# Mutating a nanobody against a bacterial OmpA-like domain

The target is an OmpA-like domain-containing protein from bacteria, and the sequence used here may be just one domain of it. The site combines a helical face near the N-terminus, the loop that follows it, and neighbouring strands, chiefly the C-terminal one.

Target sequence: MGVIRQISQVLQQESGMNLKIVGHTDADGSDENNLALSQKRAEAVKNALVSVYGIDANRLRAEGKGETEPVADNTTTDGKAQNRRVEFIKI

Starting nanobody, 117 residues: QVQLQESGGGLVQPGGSLRLSCAASGSFLFLNGMGWYRQAPGKQRELVAAIFSYGITLYADSVKGRFTISRDNAKNTVYLQMNSLKPEDTAVYYCTAMPLGGSDNYWGQGTQVTVSS

A model of the two together, with the target as the first chain:
């Protein structure tokens, strides 16, 4: 069972909840490419919630932040892996 | 069945910190995620934070950056580190556990958090 299914269960239990899906990258590559990549990553998660689990698209926003919000050290392999992530925010 | 026991609530000044704990007992294998909701007087219960497989988290916008949810799988315990507390955070905080397959959540009894001068 994947995390997408777990998120869908919360959304189904909380019928009034709207969700922002935020994609992030590490610092490798250009700011412009990283913004686009992070946006595509967030949109893929939104599309799965809609197409596989039937969540109303109007409840979901997908947003890319590129490399601008790191949570770990971008100079290490482990840190970069941690920064390549998707976050979920109830709005 | 799963039973949830919260601890760590209390009275704290604005800007202060608290750490809530929620220990789960019973069948661990059927839980998809764990989380925290809160209910202030006169308001509906609202999701604060949840933690899922692989450390994936969900936060309410109002607490993002101030609160951190974490889990200790060996102890079947979820934690909520609450920093930079504001009077608006005053509520009863409930732990919840989410069973596999969409059954109703399990709920703790709640722990009071009061942020006041």
């Amino acid at each position: 069972m994947g995390v997408i299914r777990q998120i869908s269960q919360v959304l189904q239990q909380e019928s009034g909840m709207n969700l922002k899906i935020v994609g992030h990258t590490d610092a490798d590559g250009s700011d412009e490419n990283n913004l686009a990549l992070s946006q595509k990553r967030a949109e893929a998660v939104k599309n799965a919630l809609v197409s596989v689990y039937g969540i109303d698209a109007n409840r979901l926003r997908a947003e890319g932040k590129g490399e601008t919000e790191p949570v770990a050290d971008n100079t290490t392999t482990d840190g970069k892996a941690q920064n390549r992530r998707v976050e979920f925010i109830k709005i | 069945q799963v039973q949830l026991q919260e601890s760590g609530g209390g009275l704290v000044q604005p800007g202060g910190s608290l750490r809530l704990s929620c220990a789960a007992s019973g069948s661990f294998l059927f839980l998809n995620g764990m989380g925290w909701y809160r209910q202030a007087p006169g308001k509906q219960r609202e999701l604060v934070a949840a933690i899922f497989s692989y450390g994936i988290t969900l936060y309410a916008d109002s607490v993002k950056g101030r609160f951190t949810i974490s889990r200790d799988n060996a102890k079947n315990t979820v934690y909520l580190q609450m920093n930079s507390l504001k009077p608006e955070d005053t509520a009863v905080y409930y732990c919840t556990a989410m069973p596999l397959g969409g059954s109703d959540n399990y709920w703790g009894q709640g722990t009071q958090v009061t942020v006041s001068s």

Numbering runs sequentially along each chain, with no antibody scheme. All structures and binding outcomes here are computed, and none has been checked by experiment.

At the start, the binder's CDR2 spans helix and strand. Its F52 rests on target Q6, I7 and V10, while its Y59 makes backbone hydrogen bonds with target F88 and K90. CDR1 and CDR3 meet the helix, and framework residues reach target E14, M17 and the C-terminal strand. Each round mutates the best design so far, which I call the parent sequence.

## Round 1: I56V+L58F

In CDR2, I56 packs against target V3 and F88, and L58 against target L19 and F88. Built from the starting sequence, the I56V+L58F variant is predicted to be a much weaker binder.

No reliable pose emerges. Valine removes a methyl group and phenylalanine adds a rigid ring, so either could spoil the fit around target F88.

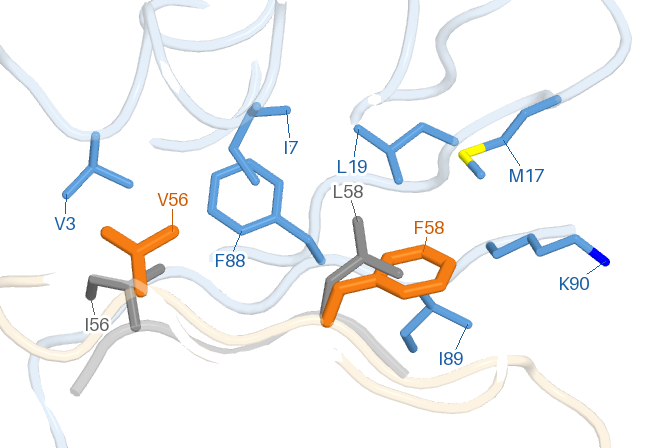
I56V+L58F overlaid on the parent pose near target V3, L19 and F88, with old side chains gray, new ones orange and target residues blue. Here and below, any dashes link polar atoms that lie close in one sampled model; the text goes by what most predictions agree on, which may be fewer bonds.

## Round 2: L58F+N105D

L58F now comes with a mutation of CDR3 N105, which hydrogen-bonds to target Q13. Predicted affinity falls sharply.

The complex is again unresolved. The shared L58F makes crowding near target L19 and F88 a reasonable suspicion, although neither round tests it alone.

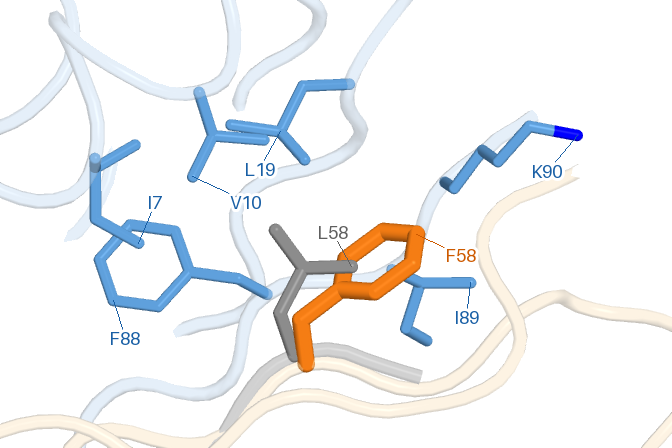
L58F overlaid on the parent pose beside target L19 and F88.

## Round 3: S53T+N105S

CDR2 S53 hydrogen-bonds to target Q6 through backbone and side chain, and N105 to target Q13. After S53T+N105S, the binder is expected to lose affinity relative to the parent sequence.

Its placement is uncertain. Threonine's methyl may crowd the Q6 contact, or serine may be too short to reach Q13.

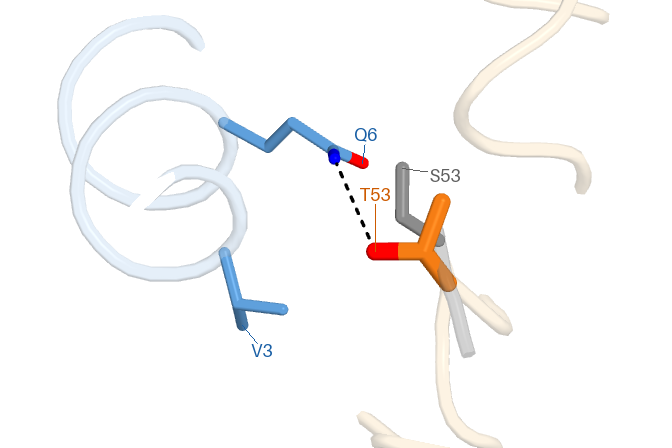
S53T beside target V3 and Q6.

## Round 4: L58I+G101I

L58 lies against target L19 and F88, while CDR3 G101 only grazes target R5 and Q9. Versus the parent sequence, L58I+G101I is modelled as much the weaker binder.

There is no dependable pose to inspect. Isoleucine matches leucine's size but branches nearer the backbone, which may matter at 58. At 101 it could restrict a flexible loop.

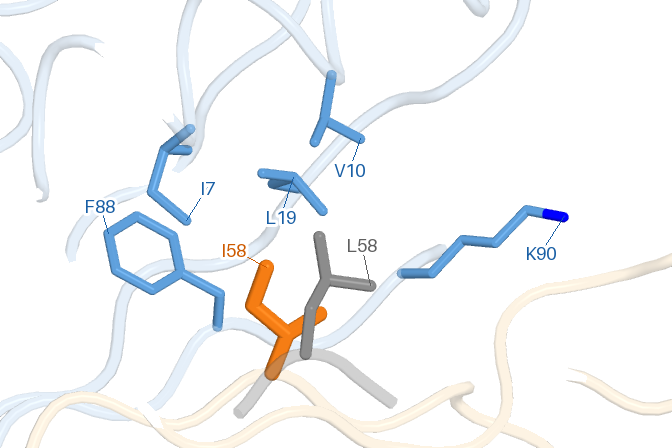
L58I near target I7, L19 and F88.

## Round 5: L100H+S103G

Both positions are in CDR3, where L100 has no persistent target contact and S103 just brushes target Q13. The L100H+S103G variant is predicted to bind more strongly and becomes the parent sequence.

H100 still has no lasting contact, and G103 still only brushes Q13, so the contacts do not explain the gain. The loop may simply settle more easily.

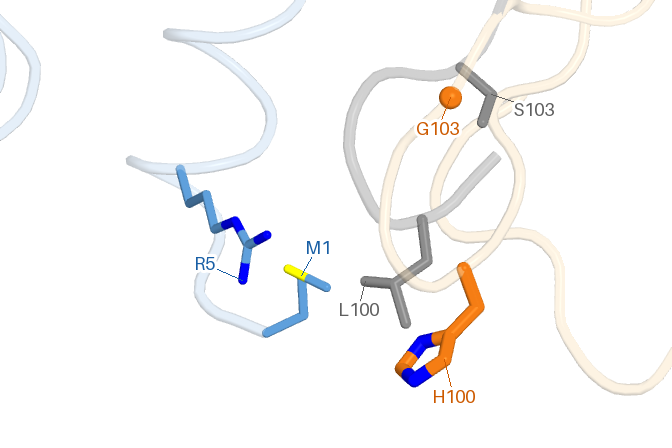
L100H+S103G with target M1 and R5.

## Round 6: F52L+M98S

F52 covers target Q6, I7 and V10, and CDR3 M98 packs against target Q9 and V10. Computed affinity drops steeply.

The model finds no convincing arrangement. Both replacements are smaller, and together they probably leave too little surface against the helix around V10.

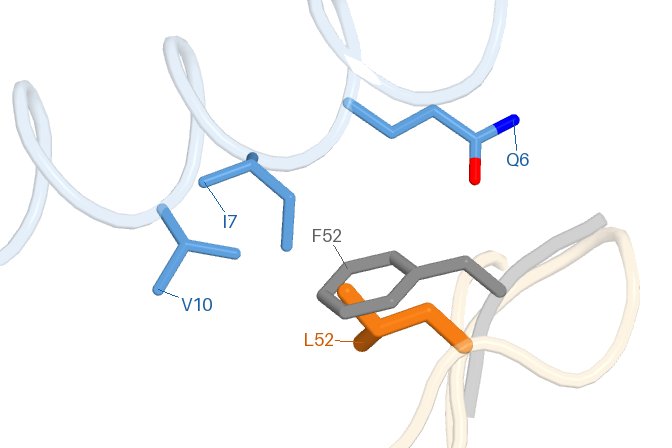
F52L facing target Q6, I7 and V10.

## Round 7: N32G+F52Y

CDR1 N32 leans on target Q6, next to where F52 covers target Q6, I7 and V10. After N32G+F52Y, the binder is expected to gain affinity, and both mutations carry forward.

Y52 preserves the aromatic packing, G32 makes a backbone hydrogen bond to Q6, and binder M98 now packs against Q6 too. Removing the asparagine side chain may let the loops close around this glutamine, but I cannot separate that from the effect of tyrosine's hydroxyl.

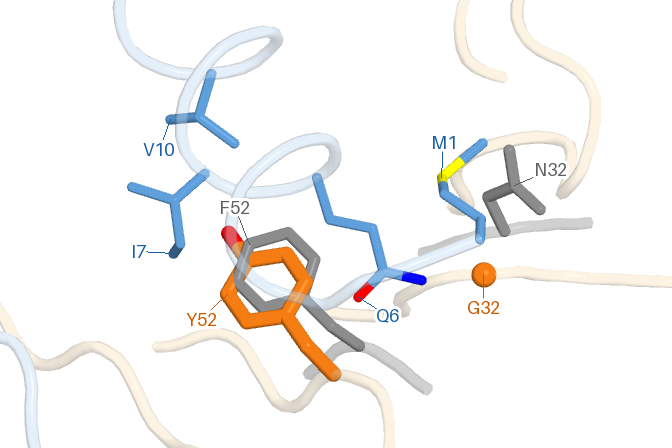
N32G+F52Y around target Q6, I7 and V10.

## Round 8: T57I+G103R

CDR2 T57 pairs backbone to backbone with target F88, and G103 lightly touches target Q13. Against the parent sequence, T57I+G103R is predicted to be far weaker.

No trustworthy pose results. Isoleucine could in principle keep the backbone bond, so the trouble may be losing threonine's hydroxyl or putting a long, charged side chain into CDR3.

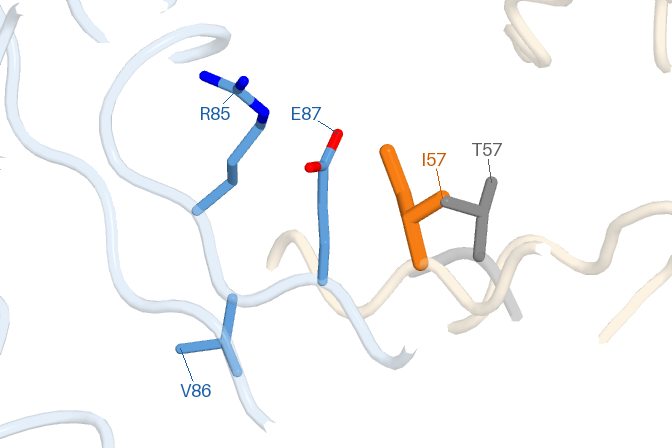
T57I beside target R85, V86 and E87.

## Round 9: T57V+G101S

Here T57, the backbone partner of target F88, changes along with G101, which skims target M1. The resulting variant is modelled as a much weaker binder than its parent.

V57 keeps the F88 bond, S101 grazes target R5, and binder H100 gains a backbone hydrogen bond to R5. However, binder G32 and S53 lose their backbone bonds to target Q6. That suggests the hold on Q6 matters and can be disturbed indirectly, though either mutation could be responsible.

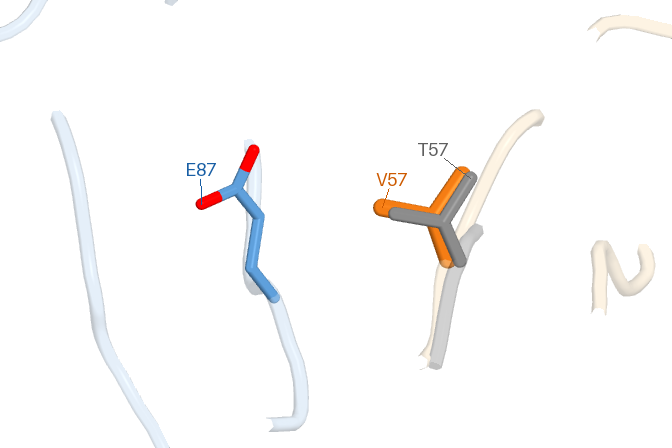
T57V beside target E87.

## Round 10: Y59R+G102R

Y59 bonds through its backbone to target F88 and K90, while CDR3 G102 has only glancing contact with target M1 and Q9. Predicted affinity is about level, and the parent sequence stays.

R59 keeps the backbone bonds and forms a salt bridge with target E87, but binder K64 loses its own bridge to E87. One charge pair seems to replace another. R102 makes no sustained contact.

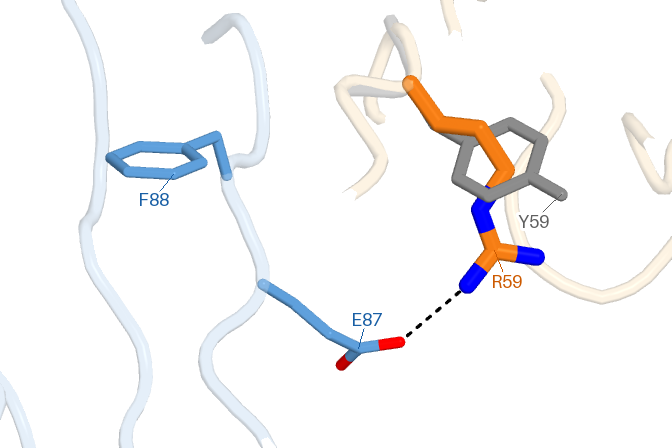
Y59R beside target E87 and F88.

## Round 11: L58E+P99R

L58 packs against target L19 and F88, and CDR3 P99 just reaches target M1. After L58E+P99R, a large loss of affinity is expected.

The binder cannot be placed with confidence. Burying a carboxylate against hydrophobic side chains is usually costly, and removing proline may also loosen CDR3.

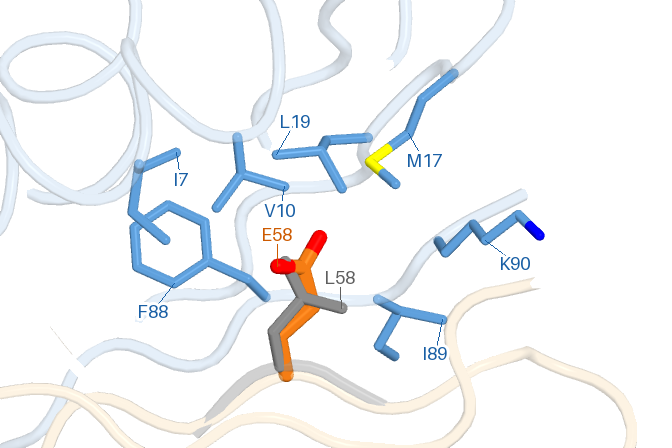
L58E overlaid on the parent pose near target M17, L19 and F88.

## Round 12: Y52G+S53D

Y52 lies across target Q6, I7 and V10, and its neighbour S53 hydrogen-bonds to Q6. Versus the parent sequence, Y52G+S53D is predicted to bind far more weakly.

No clear binding mode survives. Glycine removes the ring altogether, and aspartate replaces a small hydroxyl with a charge, so both packing and hydrogen bonding at the helix plausibly suffer.

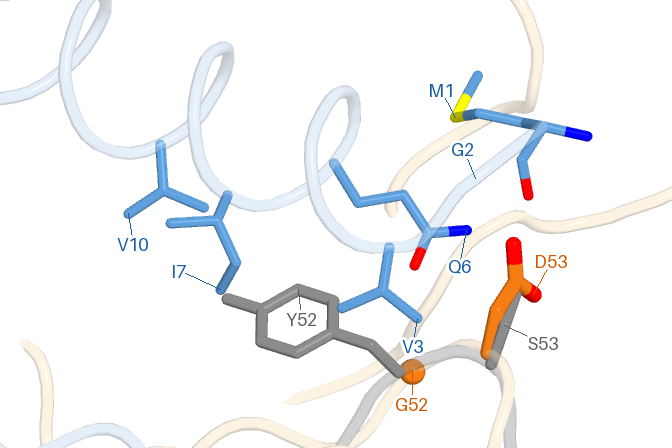
Y52G+S53D overlaid on the parent pose near target Q6, I7 and V10.

## Round 13: I56T+M98Q

I56 contacts target V3 and F88, and M98 now rests on target Q6 and Q9. The I56T+M98Q variant is computed to be the stronger binder and takes over as the parent sequence.

T56 keeps its predecessor's packing. Q98 still packs against Q6 and adds hydrogen bonds to the Q6 backbone and to Q9, although binder G32 loses its backbone bond to Q6. An amide of roughly methionine's length suits this polar part of the helix. It is the likelier source of the gain, but T56 may contribute.

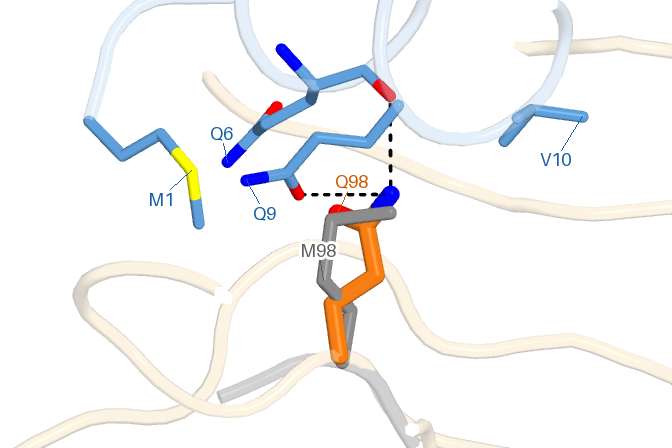
M98Q among target Q6, Q9 and V10.

## Round 14: T56P+H100L

T56 sits against target V3 and F88, and H100, which reverts here to leucine, lightly touches target M1. Predicted affinity goes down heavily.

The pose is undetermined. Proline may distort the backbone just before binder T57 pairs with the target strand, and the reversion may undo part of round 5.

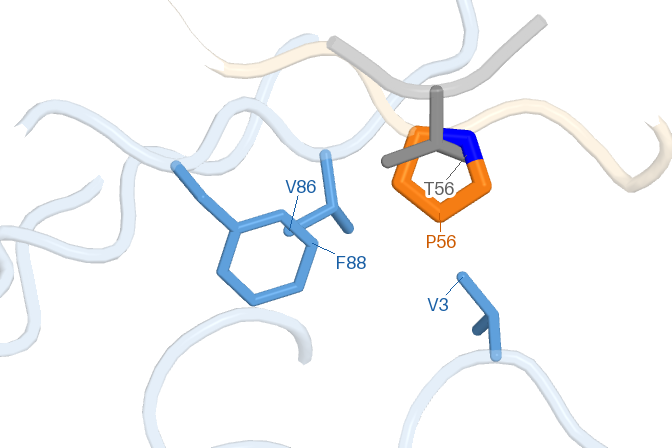
T56P near target V3, V86 and F88.

## Round 15: Y54R+L58N

CDR2 Y54 only brushes target V3, whereas L58 packs against target L19 and F88. After Y54R+L58N, the binder is expected to lose a great deal of affinity.

No credible complex appears. Asparagine is close to leucine in size but polar, probably a poor match for this patch. Arginine's share is unknown.

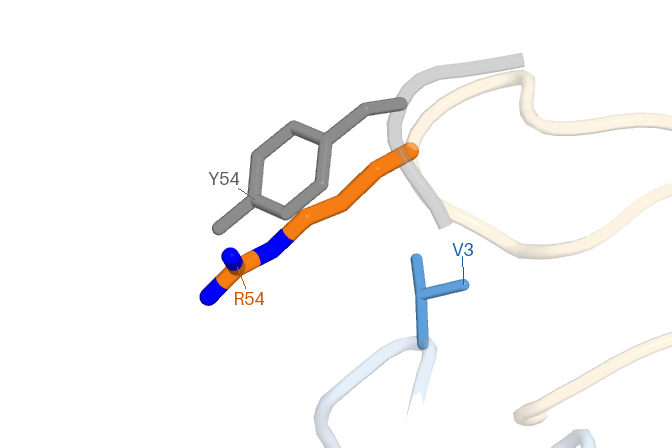
Y54R overlaid on the parent pose beside target V3.

## Round 16: G101D+G102T

G101 now makes a backbone hydrogen bond to target R5, and G102 grazes target R5 and Q9. Compared with the parent sequence, G101D+G102T is modelled as far weaker.

Aspartate might seem a natural partner for R5, but no reliable pose forms. The loop may need glycine's backbone freedom, more likely at 101, since round 10 accommodates arginine at 102.

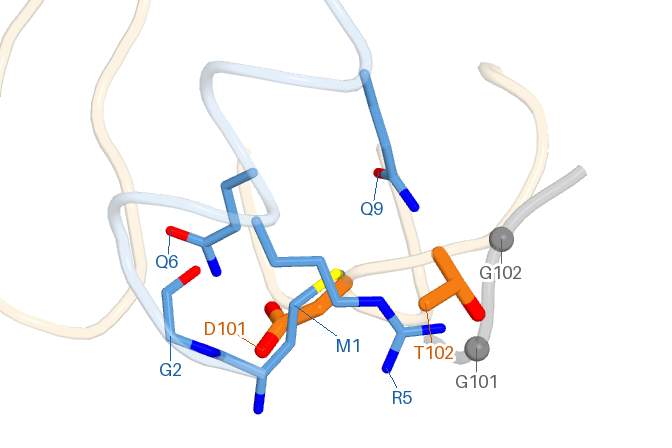
G101D+G102T overlaid on the parent pose near target R5, Q6 and Q9.

## Round 17: Q98Y+G102V

Q98 hydrogen-bonds to target Q9 and the backbone of target Q6, while G102 skims target R5 and Q9. This variant is predicted to bind much more weakly than its parent.

Its position on the target is unclear. Tyrosine is bulkier and unlikely to reproduce the amide's bonds, and branched valine may constrain the loop.

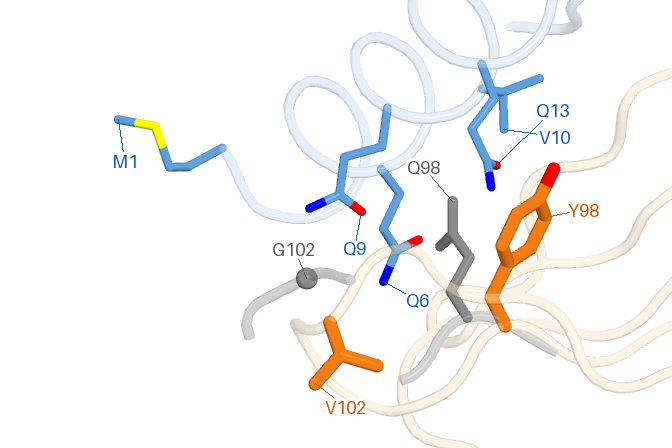
Q98Y+G102V near target Q6, Q9 and V10.

## Round 18: T56A+H100L

T56 packs against target V3 and F88, and H100 grazes target M1. Computed affinity declines sharply.

A56 reaches V3 but no longer F88, L100 brushes target Q6, and framework E46 loses its salt bridge to target K90. Alanine looks too small to span the gap. However, H100L appears both here and in round 14, so position 56 cannot take all the blame.

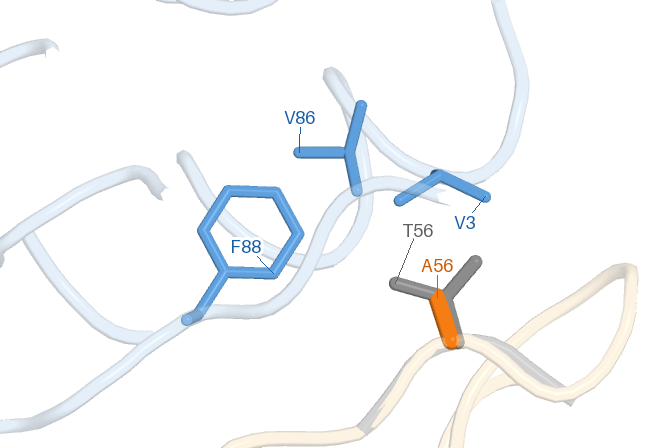
T56A near target V3, V86 and F88.

## What this target wants from a binder

The best design comes from round 13 and carries N32G+F52Y+I56T+M98Q+L100H+S103G. It has a confidently modelled interface and is predicted to bind far better than the starting nanobody.

Final sequence: QVQLQESGGGLVQPGGSLRLSCAASGSFLFLGGMGWYRQAPGKQRELVAAIYSYGTTLYADSVKGRFTISRDNAKNTVYLQMNSLKPEDTAVYYCTAQPHGGGDNYWGQGTQVTVSS

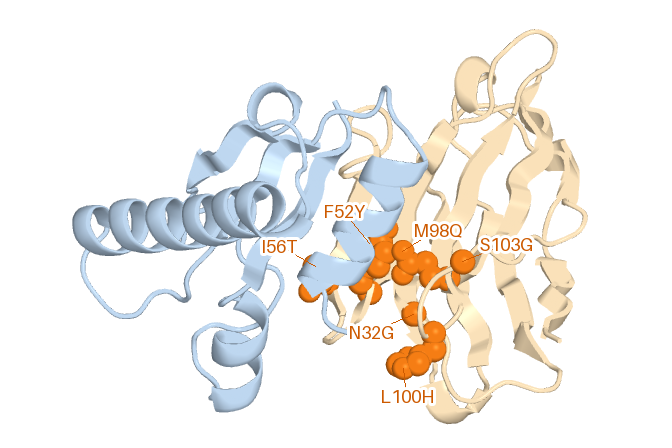
The final complex, with the target pale blue, the binder pale orange and side chains that differ from the start as orange spheres.

Mutations always come in pairs here, so preferences at single positions remain inferences. On the helix, the predictions favor an aromatic ring at binder 52 over target I7 and V10, serine at 53 for target Q6, and glutamine at 98 for target Q6 and Q9. Glycine at 32 and histidine at 100 belong to favorable pairs, as does glycine at 103, and G101 lends its backbone to target R5.

Along the strand, they favor backbone bonds from binder T57, Y59 and D61 to target F88 and K90. Position 56 appears to need enough side chain to reach both target V3 and F88, as threonine and isoleucine do. Leucine is the choice at 58, where every variant with an aromatic, differently branched, polar or charged replacement fares much worse. The framework completes the interface, with Y37 and R45 on target E14, L47 on target M17, and E46 on target K90.

The predictions argue against shrinking binder 52, removing the hydroxyl at 57, putting proline or alanine at 56, and replacing G101. They also show no benefit from a new salt bridge to target E87 that displaces an existing one.